Scientist: The target is a CtsR family transcriptional regulator from a Clostridiaceae bacterium.

Target sequence: MSNISDRIERMIDDLLDRHDGTVEISRNRLAEEISVVPSQISYVLSTRFTSSHGYVVESRRGGGGSITIRRINTSSPARAILHLVQEMPESNSQQQACQIISGLLRSELIDEPMAEVFKAAMSDLAYRKVDRQLADQVRSQVLQNTLAVLATLV

Starting binder: GKGKLKKAGKEAKREEAIELYEEMTKSNLESIKKILEKRGIKVDFDVDEETKKMVEKAKKKLKNFLDLAKLVAESVIYLIELVEKQLKQ

Backbone model:
């Protein structure tokens, strides 16, 4: 299962590479091409091709399952980071925050040591003294503020 | 091959690291104050005074970029302790 998801992710990344960061494809055709069911494609898109990982996925309901996948690719690292700041939800779980940080690392906007620091700062252990709802709100604001400053340094 | 790594991911000057820490700390304190006030919780710390205290402690510990990363994590722990203190009044 994870091997299949890795294959799907790699194929989508290869398509994006060949089409300058934007690809439109039928979910059904993609599933047929690599011998998987469409729900496996949907799973990979929902977990690995998110805005927190640096992607935008748009679905067209009248287009026979057509989807558009686009890398968040601006001409400057600062604009990429500011996009994440603007789209930051008001609350973030540890998992959601870690997904955002992993996307920054994958886009080479931060290095591994910095990613490890941010993940530790967003860990549930750091927020254990307050209720979950408040923790998620504070986590989101701290991450947003930190990224806004990071954008000024890139 | 680190040609695309940003300045913050490289060996940063101490002064730049302090500036980053100060900006992050001030923004976090302002946001936390707003969050607590929206919840009707009285806040008894001053953002500028608290920022200066945290920066002065960080200046004594900061020697390189890895120290900055550690200090950022420690600052989050302190910020949450401030939140807990305000909740208890």
């Amino acid at each position: 299962m994870s091997n299949i998801s890795d294959r799907i992710e790699r194929m989508i990344d290869d398509l994006l590479d060949r089409h300058d960061g934007t690809v439109e494809i039928s979910r059904n055709r993609l599933a047929e091409e690599i011998s998987v069911v469409p729900s496996q494609i949907s799973y990979v898109l929902s977990t690995r091709f998110t805005s927190s990982h640096g992607y935008v996925v748009e679905s067209r309901r009248g287009g026979g399952g057509s989807i558009t996948i686009r890398r968040i690719n601006t001409s400057s690292p600062a604009r990429a980071i500011l996009h994440l700041v603007q789209e930051m939800p008001e609350s973030n779980s540890q998992q959601q925050a870690c997904q955002i940080i992993s996307g920054l690392l994958r886009s080479e906007l931060i290095d591994e040591p910095m990613a490890e620091v941010f993940k530790a700062a967003m860990s549930d252990l750091a927020y254990r003294k307050v209720d979950r709802q408040l923790a998620d709100q504070v986590r989101s604001q701290v991450l947003q503020n930190t990224l806004a400053v990071l954008a000024t340094l890139v | 091959g680190k040609g695309k790594l940003k300045k913050a991911g490289k060996e940063a000057k101490r002064e730049e690291a302090i500036e980053l820490y100060e900006e992050m700390t001030k923004s976090n304190l302002e946001s936390i104050k707003k969050i607590l006030e929206k919840r009707g919780i009285k806040v008894d710390f001053d953002v500028d005074e608290e920022t200066k205290k945290m920066v002065e402690k960080a200046k004594k510990k900061l020697k390189n970029f890895l120290d900055l990363a550690k200090l950022v994590a420690e600052s989050v722990i302190y910020l949450i302790e401030l939140v807990e203190k305000q909740l208890k009044q």

Colleague: All structures and binding effects here come from computation rather than measurement.

Scientist: What do Lys10→Arg and Val76→Thr do to the binder?

Colleague: They are predicted to be severely damaging, leaving no reliable pose. Lys10 has no lasting target contact, whereas Val76 rests against the target's Ala121 and Tyr127. Threonine's hydroxyl may suit that nonpolar spot poorly, though the effects of the pair can't be separated.

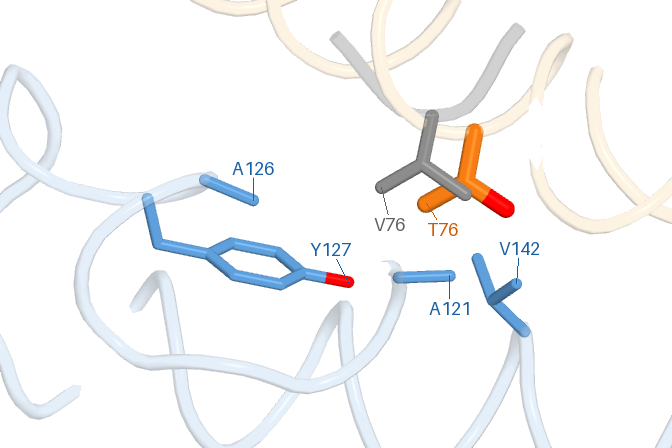
Val76→Thr beside target Ala121 and Tyr127, with the old side chain gray, the new one orange and target residues blue. Dashes in these pictures mark polar contacts in a single prediction; the text follows the consensus of the predictions, so the two can differ.

Scientist: And Phe65→Leu with Ile80→Met?

Colleague: This candidate is predicted to be strongly advantageous and becomes the template, the design that further substitutions build on. Leu65 meets the target's Leu153, where phenylalanine had no steady partner. Met80 keeps isoleucine's contact with target Tyr127 and adds Val130 and Val138, plausibly because its longer, flexible chain reaches farther across the hydrophobic surface.

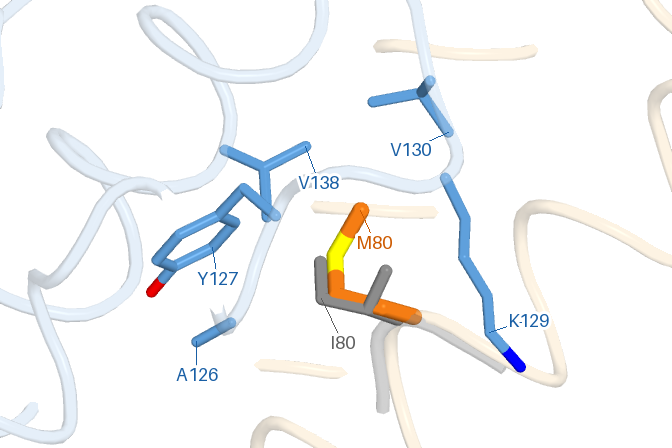
Ile80→Met with target Tyr127, Val130 and Val138.

Scientist: What about Ile32→Met and Ala69→Val?

Colleague: The pair is predicted to be very damaging. Met32 still touches the target's Val138, and Val69 adds Met114 to alanine's partners, Val117 and Phe118. However, the binder's Leu66 and Lys70 lose contacts, and its Ser31 loses a hydrogen bond to target Gln141. Extra bulk may be nudging the helices out of register.

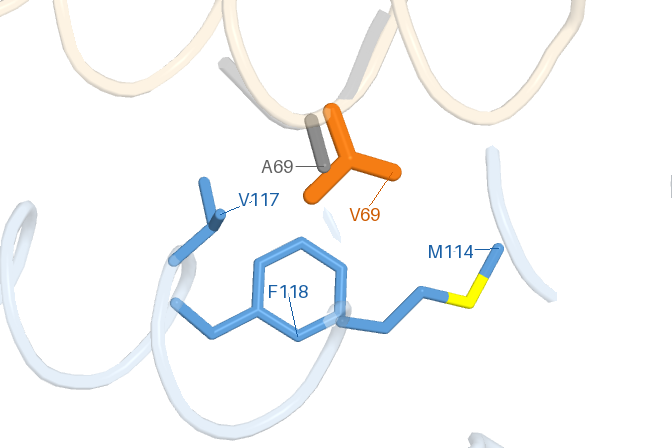
Ala69→Val with target Met114, Val117 and Phe118.

Scientist: How do Lys2→Asn, Ser27→Ala and Ala73→Tyr fare?

Colleague: Together they are predicted to be advantageous, giving a new template. Tyr73 covers the target's Ala120 as well as Ala121, whose small side chains probably leave room for a ring. Ala27 keeps serine's contact with target Asn145, including a hydrogen bond that uses the backbone and needs no hydroxyl. Asn2 gives up only a glancing contact with target Glu108.

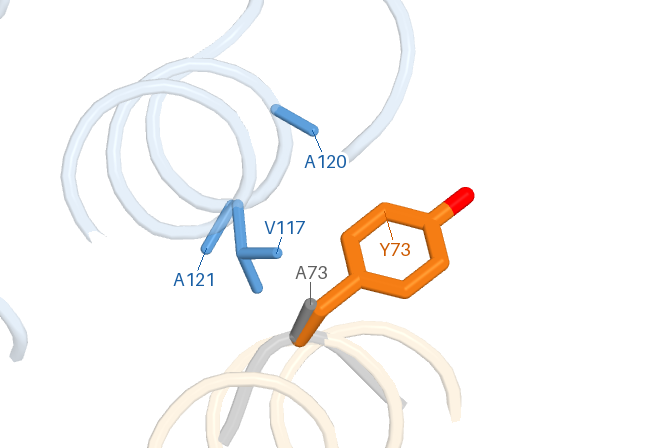
Ala73→Tyr with target Val117, Ala120 and Ala121.

Scientist: Suppose we take Ala27→Val and Leu65→Val.

Colleague: That is predicted to be highly damaging. Val27 stays against the target's Asn145 but loses the backbone hydrogen bond, and the shorter Val65 no longer reaches target Leu153. Valine also branches close to the backbone, which helices tend to disfavor, so either site could contribute.

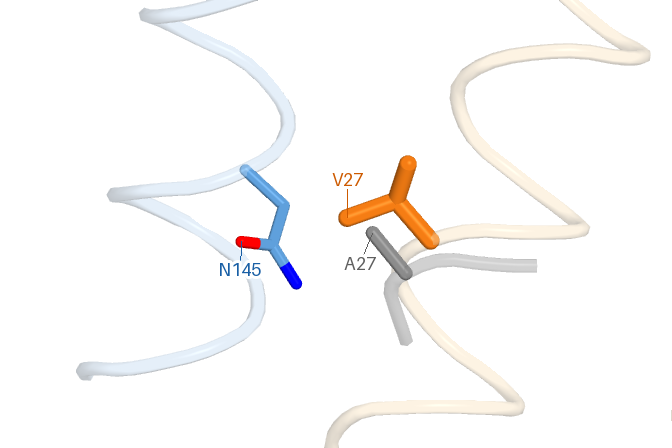
Ala27→Val beside target Asn145.

Scientist: What follows from Ser31→Asn, Ile35→Leu and Leu36→Lys?

Colleague: The combination is predicted to be severely damaging, with no dependable binding pose. In the template, Ser31 hydrogen-bonds to the target's Gln141 and Asn145, Ile35 lies against Gln137 and Val138, and Leu36 meets Leu134. Reshaping this stretch while putting a charge beside a leucine may spoil the fit.

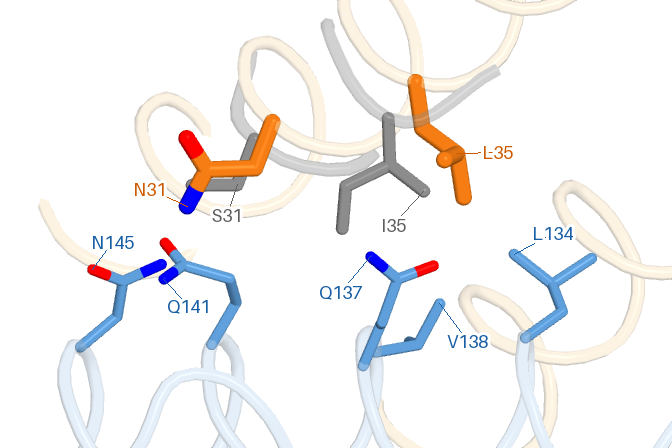
Ile35→Leu and Ser31→Asn, laid onto the template's pose, with target Gln137, Val138, Gln141 and Asn145.

Scientist: And Leu20→Tyr with Leu66→His?

Colleague: These are predicted to be damaging. Tyr20 retains leucine's contacts with the target's Val149 and Leu153, while His66 keeps Pro113 but loses Met114. The binder's Ser31 also loses its hydrogen bond to Gln141. The larger ring at 20 might shift the helix, but the contacts don't establish the cause.

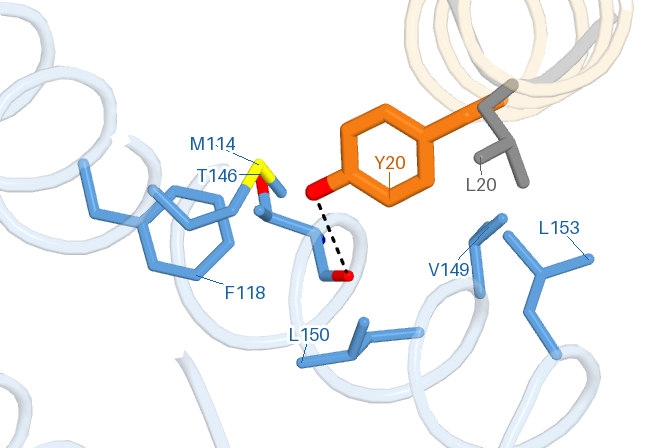
Leu20→Tyr, with the old binder laid onto the new pose, near target Val149 and Leu153.

Scientist: What happens with Arg39→Ser and Tyr73→Phe?

Colleague: The candidate is predicted to be damaging. Phe73 covers the target's Ala120 and Ala121 just as tyrosine does. Serine, being short and uncharged, loses arginine's salt bridge to target Asp131 and its contact with Leu134, which makes position 39 the likelier cause.

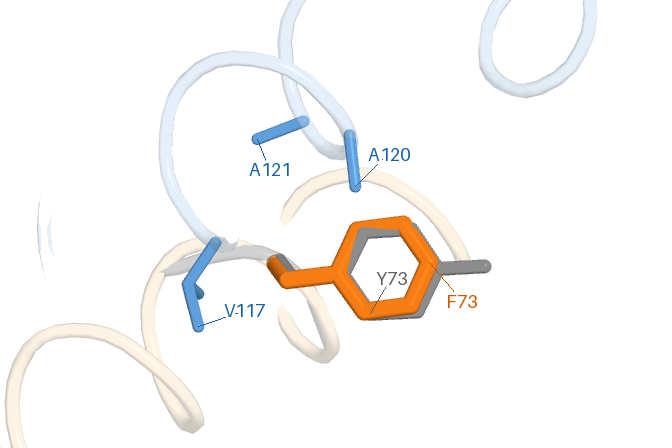
Tyr73→Phe with target Ala120 and Ala121.

Scientist: How about Leu68→Met, Ala69→Tyr and Val72→Asn?

Colleague: They are predicted to be very damaging, and no credible pose emerges. Leu68 only grazes the target, but Ala69 sits against its Val117 and Phe118, and Val72 against Phe118 and Thr146. A large ring could crowd this mostly nonpolar patch, and asparagine could bury an unpaired amide there.

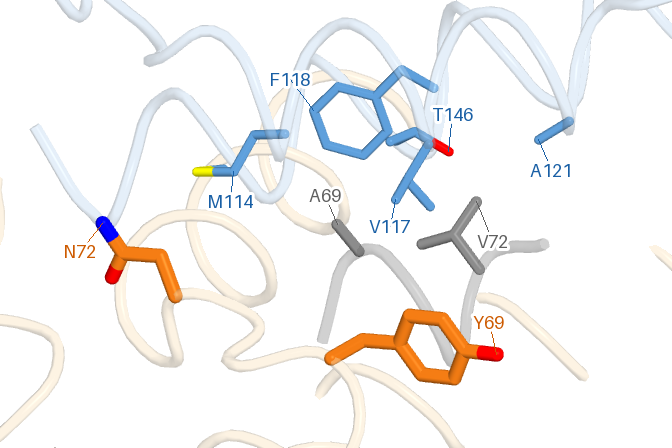
Ala69→Tyr and Val72→Asn, laid onto the template's pose, with target Val117, Phe118 and Thr146.

Scientist: And Leu66→Asn with Leu68→Phe?

Colleague: This pair is predicted to be advantageous and is carried into the template. Phe68 settles against the target's Val149, which leucine only brushed, and the binder's Glu23 now meets that valine too. Asn66 gives up target Pro113 and Met114, so those contacts appear dispensable, perhaps offset by closer packing around Val149.

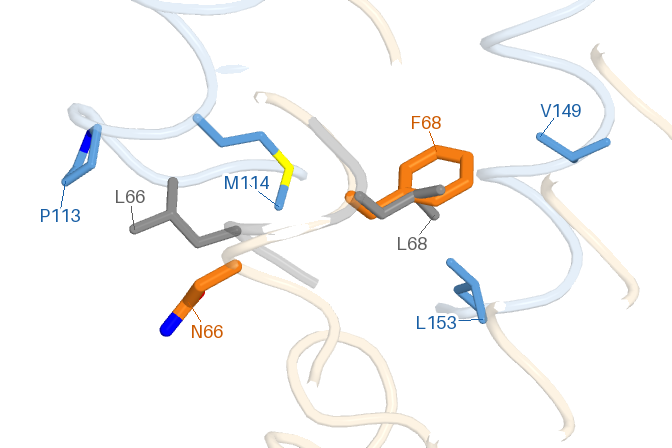
Leu68→Phe and Leu66→Asn with target Pro113, Met114, Val149 and Leu153.

Scientist: What do Met24→Glu and Ile32→Thr bring?

Colleague: Their effect is predicted to be severely damaging, with no trustworthy pose. Met24 normally lies against the target's Thr146 and Val149, and Ile32 against Val138. Charged or polar replacements would probably shed water here without finding partners to compensate.

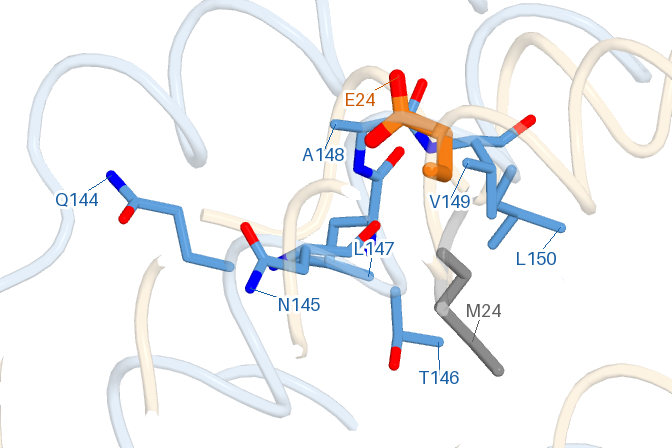
Met24→Glu, laid onto the template's pose, with target Thr146 and Val149.

Scientist: What about Phe68→Leu and Tyr73→Trp?

Colleague: That candidate is predicted to be damaging. Returning to leucine loses the target's Val149, consistent with the ring at 68 being useful. Trp73 keeps target Ala120 and Ala121 and adds Ala126, but the binder's Ile77 loses that same alanine, so the bigger ring may merely displace a neighbor.

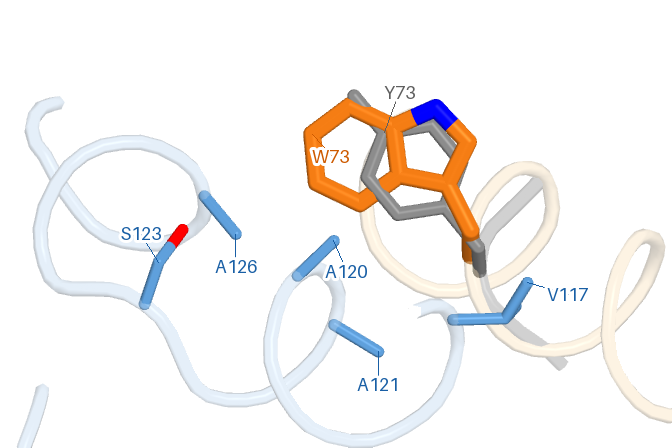
Tyr73→Trp with target Ala120, Ala121 and Ala126.

Scientist: And Ala8→Met with Glu81→Asp?

Colleague: Both together are predicted to be tolerated, with essentially no change, so the template stays. Neither residue at 8 holds a target contact. Asp81 forms a salt bridge with the target's Lys129, which glutamate only skimmed, while the binder's Val72 loses target Thr146. These may cancel, or the bridge may add little because the binder's Glu84 already pairs with that lysine.

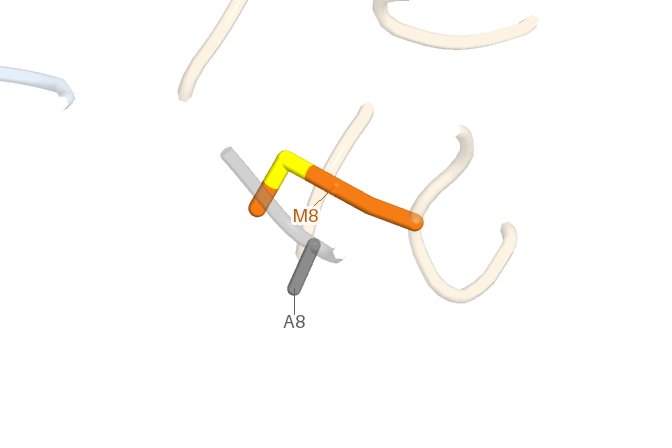
Ala8→Met, with the old binder laid onto the new pose and no target residue near enough to draw.

Scientist: How do Ser31→Asp, Asn66→Leu and Ala69→Leu come out?

Colleague: They are predicted to be highly damaging, leaving no convincing pose. Leu66 was present in earlier templates, so suspicion falls on the others. Aspartate puts a charge where serine hydrogen-bonds to the target's Gln141 and Asn145, and Leu69 may be too big for alanine's place against Met114, Val117 and Phe118.

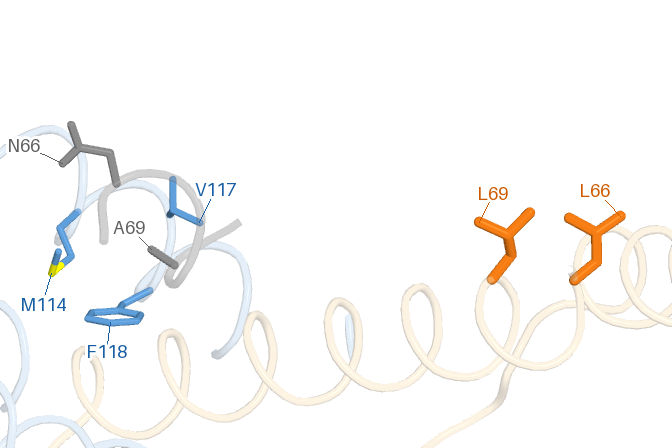
Ala69→Leu and Asn66→Leu, laid onto the template's pose, with target Met114, Val117 and Phe118.

Scientist: And Ala27→Leu with Glu81→Gln?

Colleague: These are predicted to be tolerated, about level with the template, which is retained. Leu27 keeps both the packing and the backbone hydrogen bond with the target's Asn145, so valine's earlier loss of that bond is unlikely to reflect size alone. Gln81, like glutamate, only grazes target Lys129, suggesting that its charge matters little.

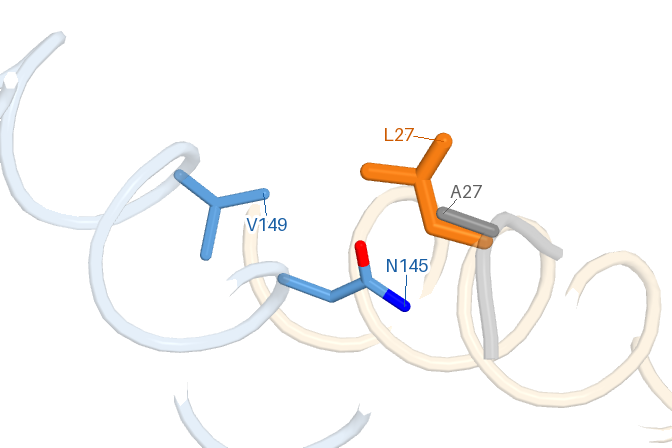
Ala27→Leu with target Asn145 and Val149.

Scientist: Which design is best overall?

Colleague: The template carrying Lys2→Asn, Ser27→Ala, Phe65→Leu, Leu66→Asn, Leu68→Phe, Ala73→Tyr and Ile80→Met. It is predicted to bind far better than the starting design, with a confidently modelled interface.

Final binder: GNGKLKKAGKEAKREEAIELYEEMTKANLESIKKILEKRGIKVDFDVDEETKKMVEKAKKKLKNLNDFAKLVYESVIYLMELVEKQLKQ

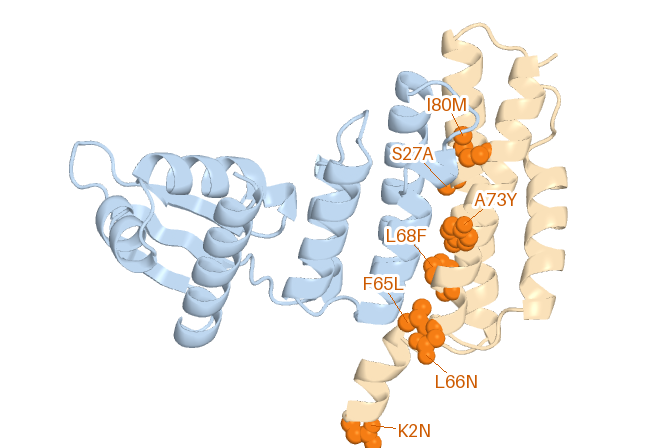
The final complex, with the target pale blue, the binder pale orange and side chains that differ from the start as orange spheres.

Scientist: So what does this target want from a binder?

Colleague: The predictions favor a closely fitted hydrophobic face on the binder's second and fourth helices, though grouped substitutions leave each residue's share uncertain. Leu20, Met24, Leu65 and Phe68 cover the target's Val149 and Leu153. Ile32, Ile35, Leu36 and Met80 gather around its Leu134 and Val138. Ala69 and Val72 fit against target Phe118, Tyr73 lays a ring over Ala120 and Ala121, and Val76 and Met80 meet Tyr127.

The favored polar contacts run from the binder's Asn28, Ser31 and the backbone at 27 to target Asn145, and from Ser31 to Gln141. Binder Arg39 and Glu84 complement the charges of target Asp131 and Lys129.

The predictions argue against enlarging binder positions 31 or 69, shortening 39, 65 or 68, using valine at 27, and placing polar side chains at 24, 32, 36, 72 or 76. Positions 8 and 81 appear more forgiving.